# Designing a nanobody against FliW

The target is the flagellar assembly protein FliW from Micrococcales.

Target sequence: MSAVLDMKRSDFNTSVTFVQPLVGFGGYSDFALEPLDESGVLFSLSAVHETGPHMFLLDPAPFFPQYVPVADASVADILGTDTPRVLVIVTPGSDASEHTANLLAPVLVNPETGAAMQAVLEDDSWPLRAPFN

Starting nanobody, numbered sequentially along its chain: QVQLVESGGGLVQAGGSLRLSCAASGFSDSFYWMAWYRQAPGKEREWVAAIFNAGDVTRYADSVKGRFTISRDNAKNTVYLQMNSLKPEDTAVYYCNVIILIPDGKRLDYWGQGTQVTVSA

All structures and outcomes here are computed predictions, with no experiment behind them.

## Lysine for Gly55

Is a candidate with lysine in place of Gly55 predicted to bind more strongly than the starting nanobody?

Result: Yes, stronger. Glycine at this CDR2 position has no stable contact, whereas lysine lies against target Phe63, suggesting that its long side chain adds useful packing. Binder Tyr37 also gains a hydrogen bond to target Glu38. This candidate becomes the template, the best design so far and the base for subsequent changes.

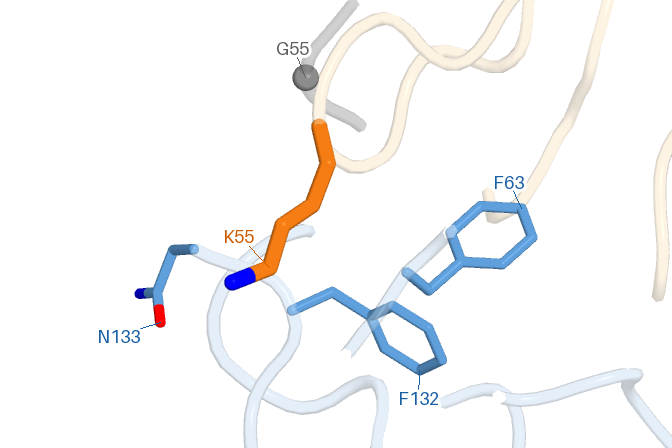
Lysine (orange) in place of Gly55 (gray), with target Phe63, Phe132 and Asn133 (blue). The close-ups each come from a single predicted structure, whose polar contacts are dashed; the text counts only contacts that most of the models share.

## Asparagine for Asp29

Consider asparagine in place of Asp29: is the predicted binding better, worse or equivalent?

Result: Equivalent, so the template stays. This CDR1 residue keeps its backbone hydrogen bond to target His99 but loses another to Ala96, along with its contact with Asp95. Those losses appear to cost little here.

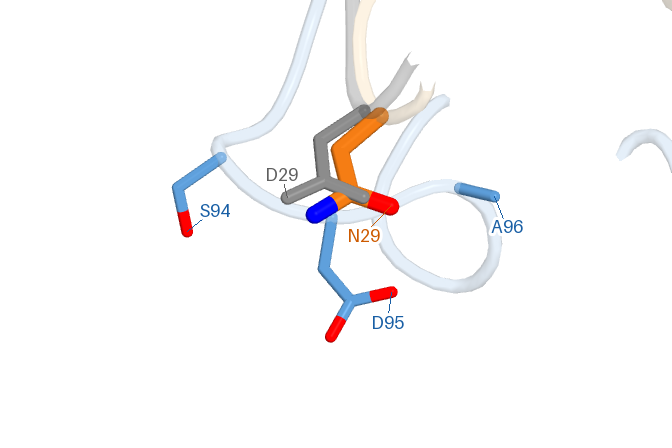
Asparagine in place of Asp29, with target Ser94, Asp95 and Ala96.

## Tryptophan for Phe31, leucine for Ala54, glutamine for Arg59

How does a candidate with tryptophan in place of Phe31, leucine in place of Ala54 and glutamine in place of Arg59 rank in predicted binding?

Result: Far below the template. Tryptophan adds a contact with target Pro92, leucine trades target Phe63 for His99, and glutamine lets go of target Pro62. Extra bulk may disturb the fit, but no single change can be blamed.

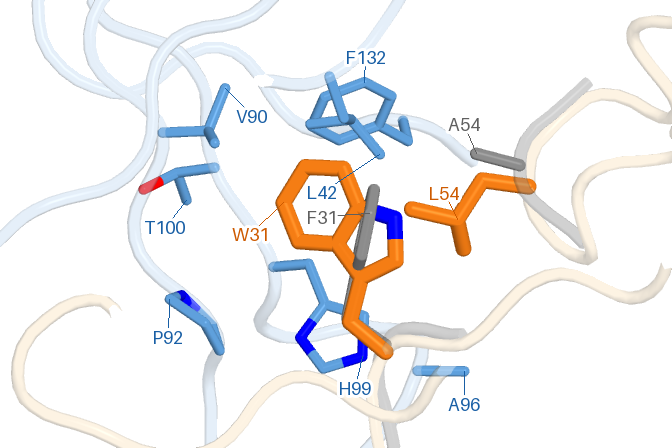
Tryptophan and leucine in place of Phe31 and Ala54, with target Leu42, Pro92, His99 and Phe132.

## Glycine for Phe52, tyrosine for Leu101, leucine for Gly105

Should we expect stronger binding with glycine in place of Phe52, tyrosine in place of Leu101 and leucine in place of Gly105?

Result: No, far weaker, and the candidate cannot be placed reliably on FliW. In the template, Phe52 covers target Ser39, Val41, Leu42 and Phe63. Stripping its ring from this largely nonpolar patch is a plausible cause, though the larger CDR3 residues could also crowd target Phe56.

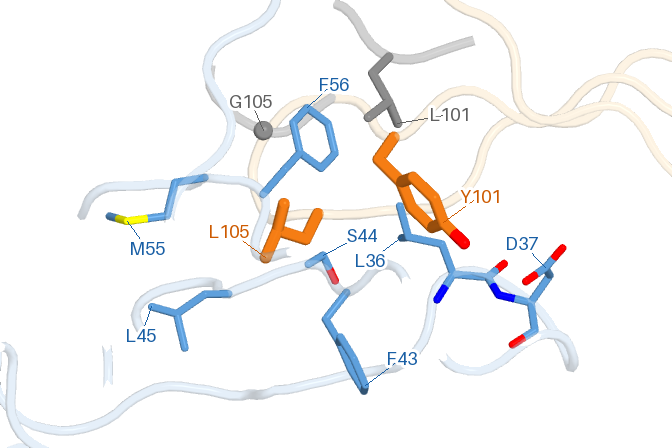
Tyrosine and leucine in place of Leu101 and Gly105, overlaid on the template's pose, with target Leu36, Ser44 and Phe56.

## Arginine for Lys106

Does arginine in place of Lys106 give a better, worse or equivalent predicted binder?

Result: Equivalent. Both positively charged side chains only graze target Phe56, which may explain the indifference. Binder Pro103 picks up a contact with target Pro92 without evident benefit, and lysine stays.

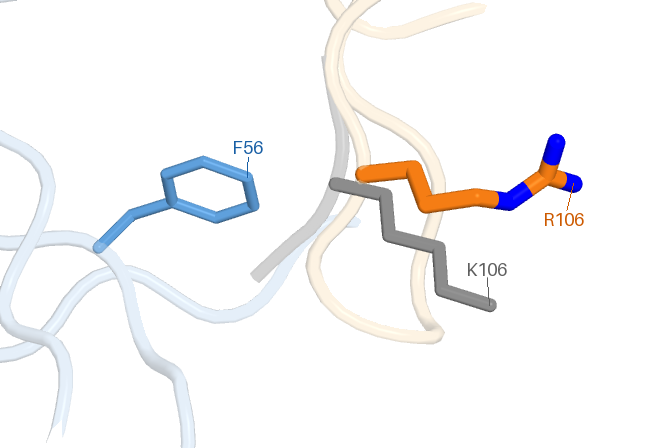
Arginine in place of Lys106, with target Phe56.

## Tryptophan for Phe31

Where does tryptophan in place of Phe31, on its own, rank in predicted binding?

Result: Below the template. Phenylalanine nestles among target Leu42, Val90, His99 and Phe132. Tryptophan reaches target Thr91 and Pro92 but gives up Leu42 and the backbone hydrogen bond to His99. The larger ring probably sits less comfortably in this pocket.

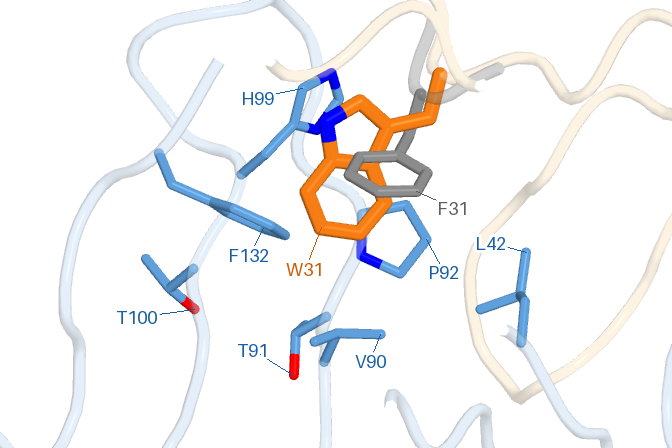
Tryptophan in place of Phe31, with target Leu42, Val90, Thr91, Pro92 and His99.

## Isoleucine for Val57, glutamine for Asp104, leucine for Arg107

Is predicted binding stronger with isoleucine in place of Val57, glutamine in place of Asp104 and leucine in place of Arg107?

Result: No, far weaker. Isoleucine keeps valine's contacts with target Pro62 and Phe63, while glutamine loses a faint touch on target His54. Leucine gains target Phe56 but cannot make arginine's hydrogen bond to the backbone of target Leu36. CDR1 also loses contacts, and the effects of the changes cannot be separated.

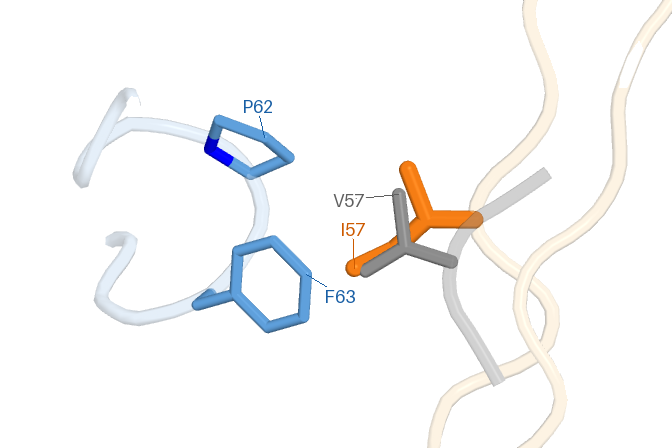
Isoleucine in place of Val57, with target Pro62 and Phe63.

## Proline for Arg59, lysine for Leu101, alanine for Gly105

Take proline in place of Arg59, lysine in place of Leu101 and alanine in place of Gly105: better, worse or equivalent?

Result: A far worse predicted binder, with no trustworthy placement on the target. The template's Arg59 rests on target Ser39, Val41 and Pro62, and its Leu101 on target Phe56. Proline may distort the backbone, or lysine may bring charge onto a nonpolar surface.

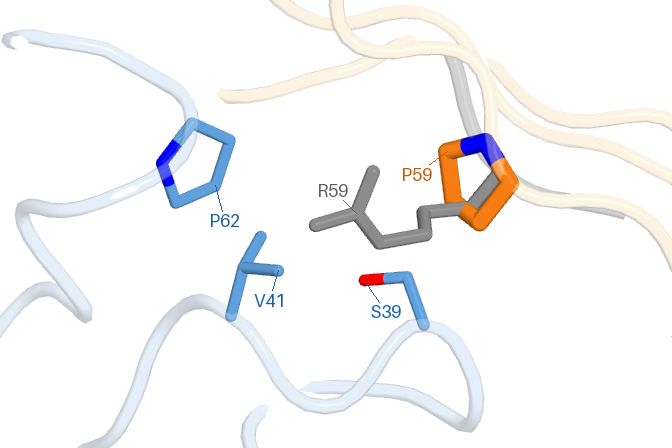
Proline in place of Arg59, overlaid on the template's pose, with target Ser39, Val41 and Pro62.

## Valine for Trp33, serine for Asn53, proline for Arg107

How should valine in place of Trp33, serine in place of Asn53 and proline in place of Arg107 together rank in predicted binding?

Result: Far above the template, which this candidate now replaces. In CDR1, tryptophan contacts target Leu36, Asp37 and Leu42 and hydrogen-bonds to Asp37, whereas valine merely brushes Leu42. Position 53 has no lasting contact either way. In CDR3, proline gives up the hydrogen bond to target Leu36 but lies against both Leu36 and Phe56.

Binder Phe52 now meets target Asp37, and binder Lys55 hydrogen-bonds to the backbone of target Phe63. Less bulk and a stiffer CDR3 may let the nanobody settle better, but the credit belongs to the changes as a group.

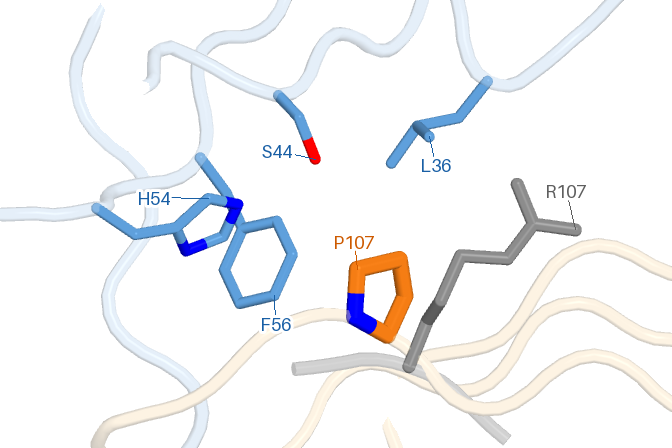
Proline in place of Arg107, with target Leu36, Ser44, His54 and Phe56.

## Asparagine for Asp29, tyrosine for Phe31, proline for Ile99

Do asparagine in place of Asp29, tyrosine in place of Phe31 and proline in place of Ile99 strengthen predicted binding?

Result: No, it is far weaker, and no dependable binding arrangement emerges. The changes affect both the CDR1 contacts around target His99 and the CDR3 contacts with target Arg9 and Leu36. Proline may disrupt the base of CDR3, although its effect is not isolated.

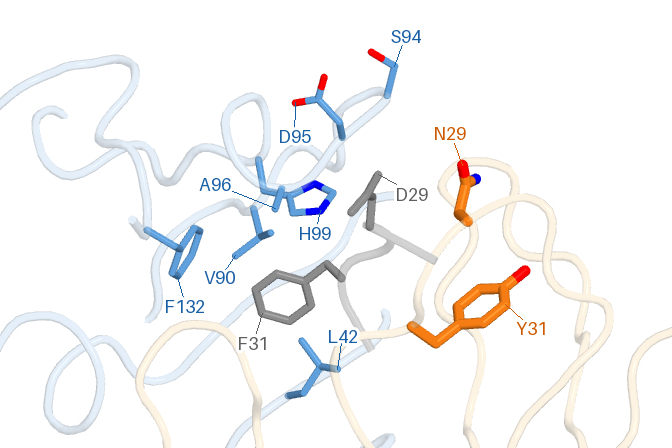
Tyrosine and asparagine in place of Phe31 and Asp29, overlaid on the template's pose, with target Leu42, Ala96 and His99.

## Valine for Pro107

Is valine in place of Pro107 better, worse or equivalent for predicted binding?

Result: Worse. Both residues contact target Leu36 and Phe56, so local contacts do not explain the drop. Farther away, binder Phe31 loses target Leu42 and Val90, hinting that proline's rigid ring helps position the wider interface.

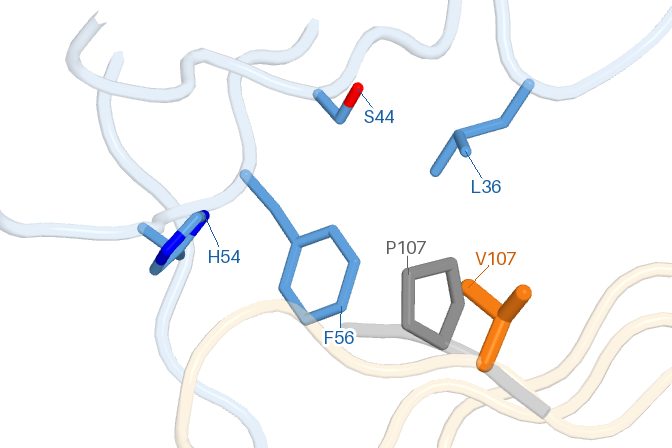
Valine in place of Pro107, with target Leu36, Ser44, His54 and Phe56.

## Asparagine for Asp29 on the current template

Where does asparagine in place of Asp29 now rank in predicted binding?

Result: Level with the template, which is kept. Asparagine preserves the contact with target Asp95 and the hydrogen bonds to Ala96 and His99. These bonds use the binder's backbone, which may be why side-chain charge matters little.

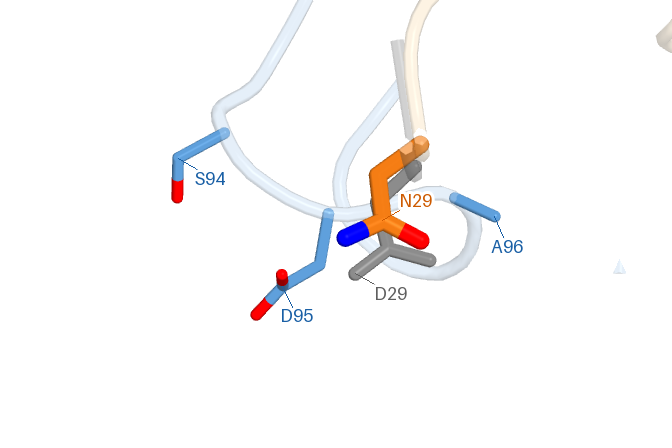
Asparagine in place of Asp29, with target Ser94, Asp95 and Ala96.

## Tyrosine for Ile99

Is a candidate with tyrosine in place of Ile99 expected to bind more strongly?

Result: No, far more weakly. Isoleucine touches target Arg9 and Leu36, while tyrosine retains only Leu36. The hydrogen bond from binder Tyr37 to target Glu38 also disappears, and a new backbone bond from binder Lys55 to target Asn133 does not compensate. The site seems to suit a compact, branched side chain.

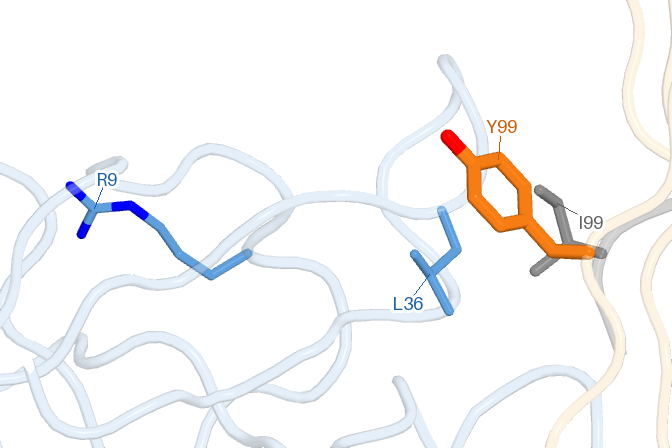
Tyrosine in place of Ile99, with target Arg9 and Leu36.

## Tyrosine for Phe31

Evaluate tyrosine in place of Phe31 alone: is predicted binding better, worse or equivalent?

Result: Worse. The ring keeps target His99 and Phe132 but loses Leu42 and Val90. The added hydroxyl is probably too polar or too long for this nonpolar part of the pocket.

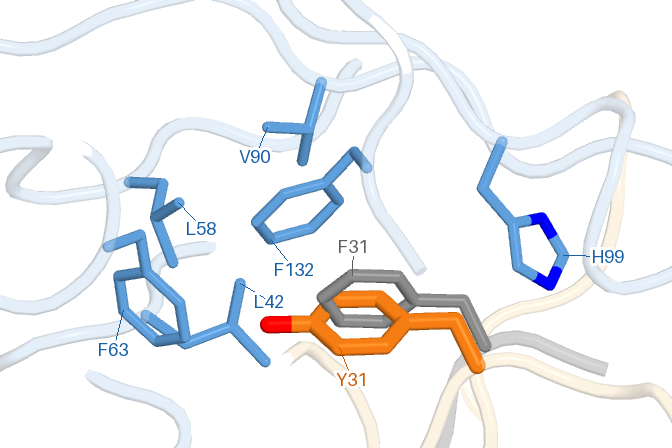
Tyrosine in place of Phe31, with target Leu42, Val90, His99 and Phe132.

## Lysine for Arg59, phenylalanine for Asn97 and Leu101

How does lysine in place of Arg59, with phenylalanine in place of both Asn97 and Leu101, rank in predicted binding?

Result: Far below the template. Lysine trades target Pro62 for Val41. Binder Phe97 cannot make asparagine's hydrogen bond to target Arg9, and although binder Phe101 adds target Leu36, binder Asp29 loses its backbone hydrogen bonds. Lost polar contacts and crowding may both contribute.

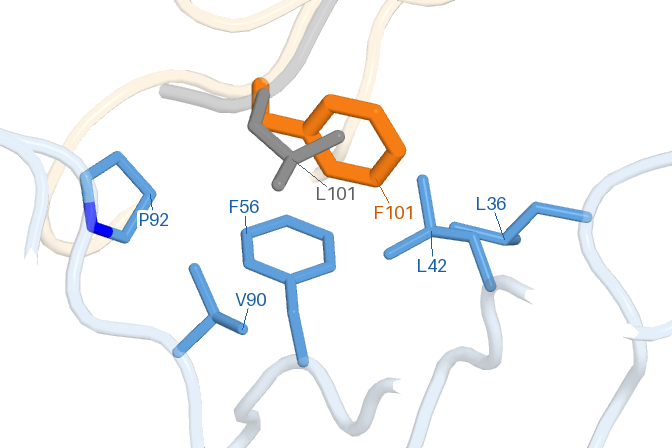
Phenylalanine in place of Leu101, with target Leu36, Leu42, Phe56 and Pro92.

## What does FliW want from a binder?

The best design carries valine in place of Trp33, serine in place of Asn53, lysine in place of Gly55 and proline in place of Arg107. Its modelled interface is confident, and its predicted binding is far better than the starting nanobody's.

Final sequence: QVQLVESGGGLVQAGGSLRLSCAASGFSDSFYVMAWYRQAPGKEREWVAAIFSAKDVTRYADSVKGRFTISRDNAKNTVYLQMNSLKPEDTAVYYCNVIILIPDGKPLDYWGQGTQVTVSA

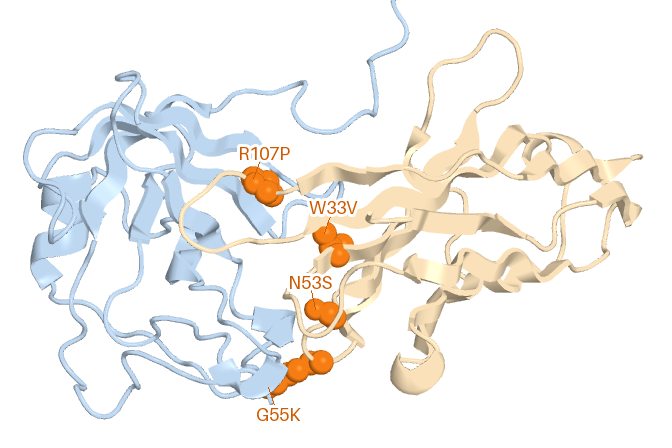
The final complex, with FliW pale blue, the nanobody pale orange and the changed side chains as orange spheres.

The predictions favor closely fitted nonpolar contacts. In CDR1, they favor phenylalanine at 31 against target Leu42, Val90, His99 and Phe132, while 29 accepts aspartate or asparagine. In CDR2, aromatic Phe52, small Ala54 and Val57, and long Lys55 surround target Phe63, though only the lysine is tested alone. In CDR3, aliphatic Ile99 and Leu101 and rigid Pro107 cover the patch around target Leu36 and Phe56. Binder Val33 and Ser53 are supported only in combination with that proline.

Polar contacts complete the modelled interface: binder Tyr37 and Asn97 hydrogen-bond to target Arg9, and binder Asp109 forms a salt bridge with it.

The predictions argue against tryptophan or tyrosine at binder position 31, tyrosine at 99 and valine at 107. Combinations that replace binder Phe52, Arg59, Asn97 or Leu101 also fare badly, although individual blame is uncertain. Against this target, they favor side chains that fit while preserving their neighbors' contacts over larger rings that simply reach farther.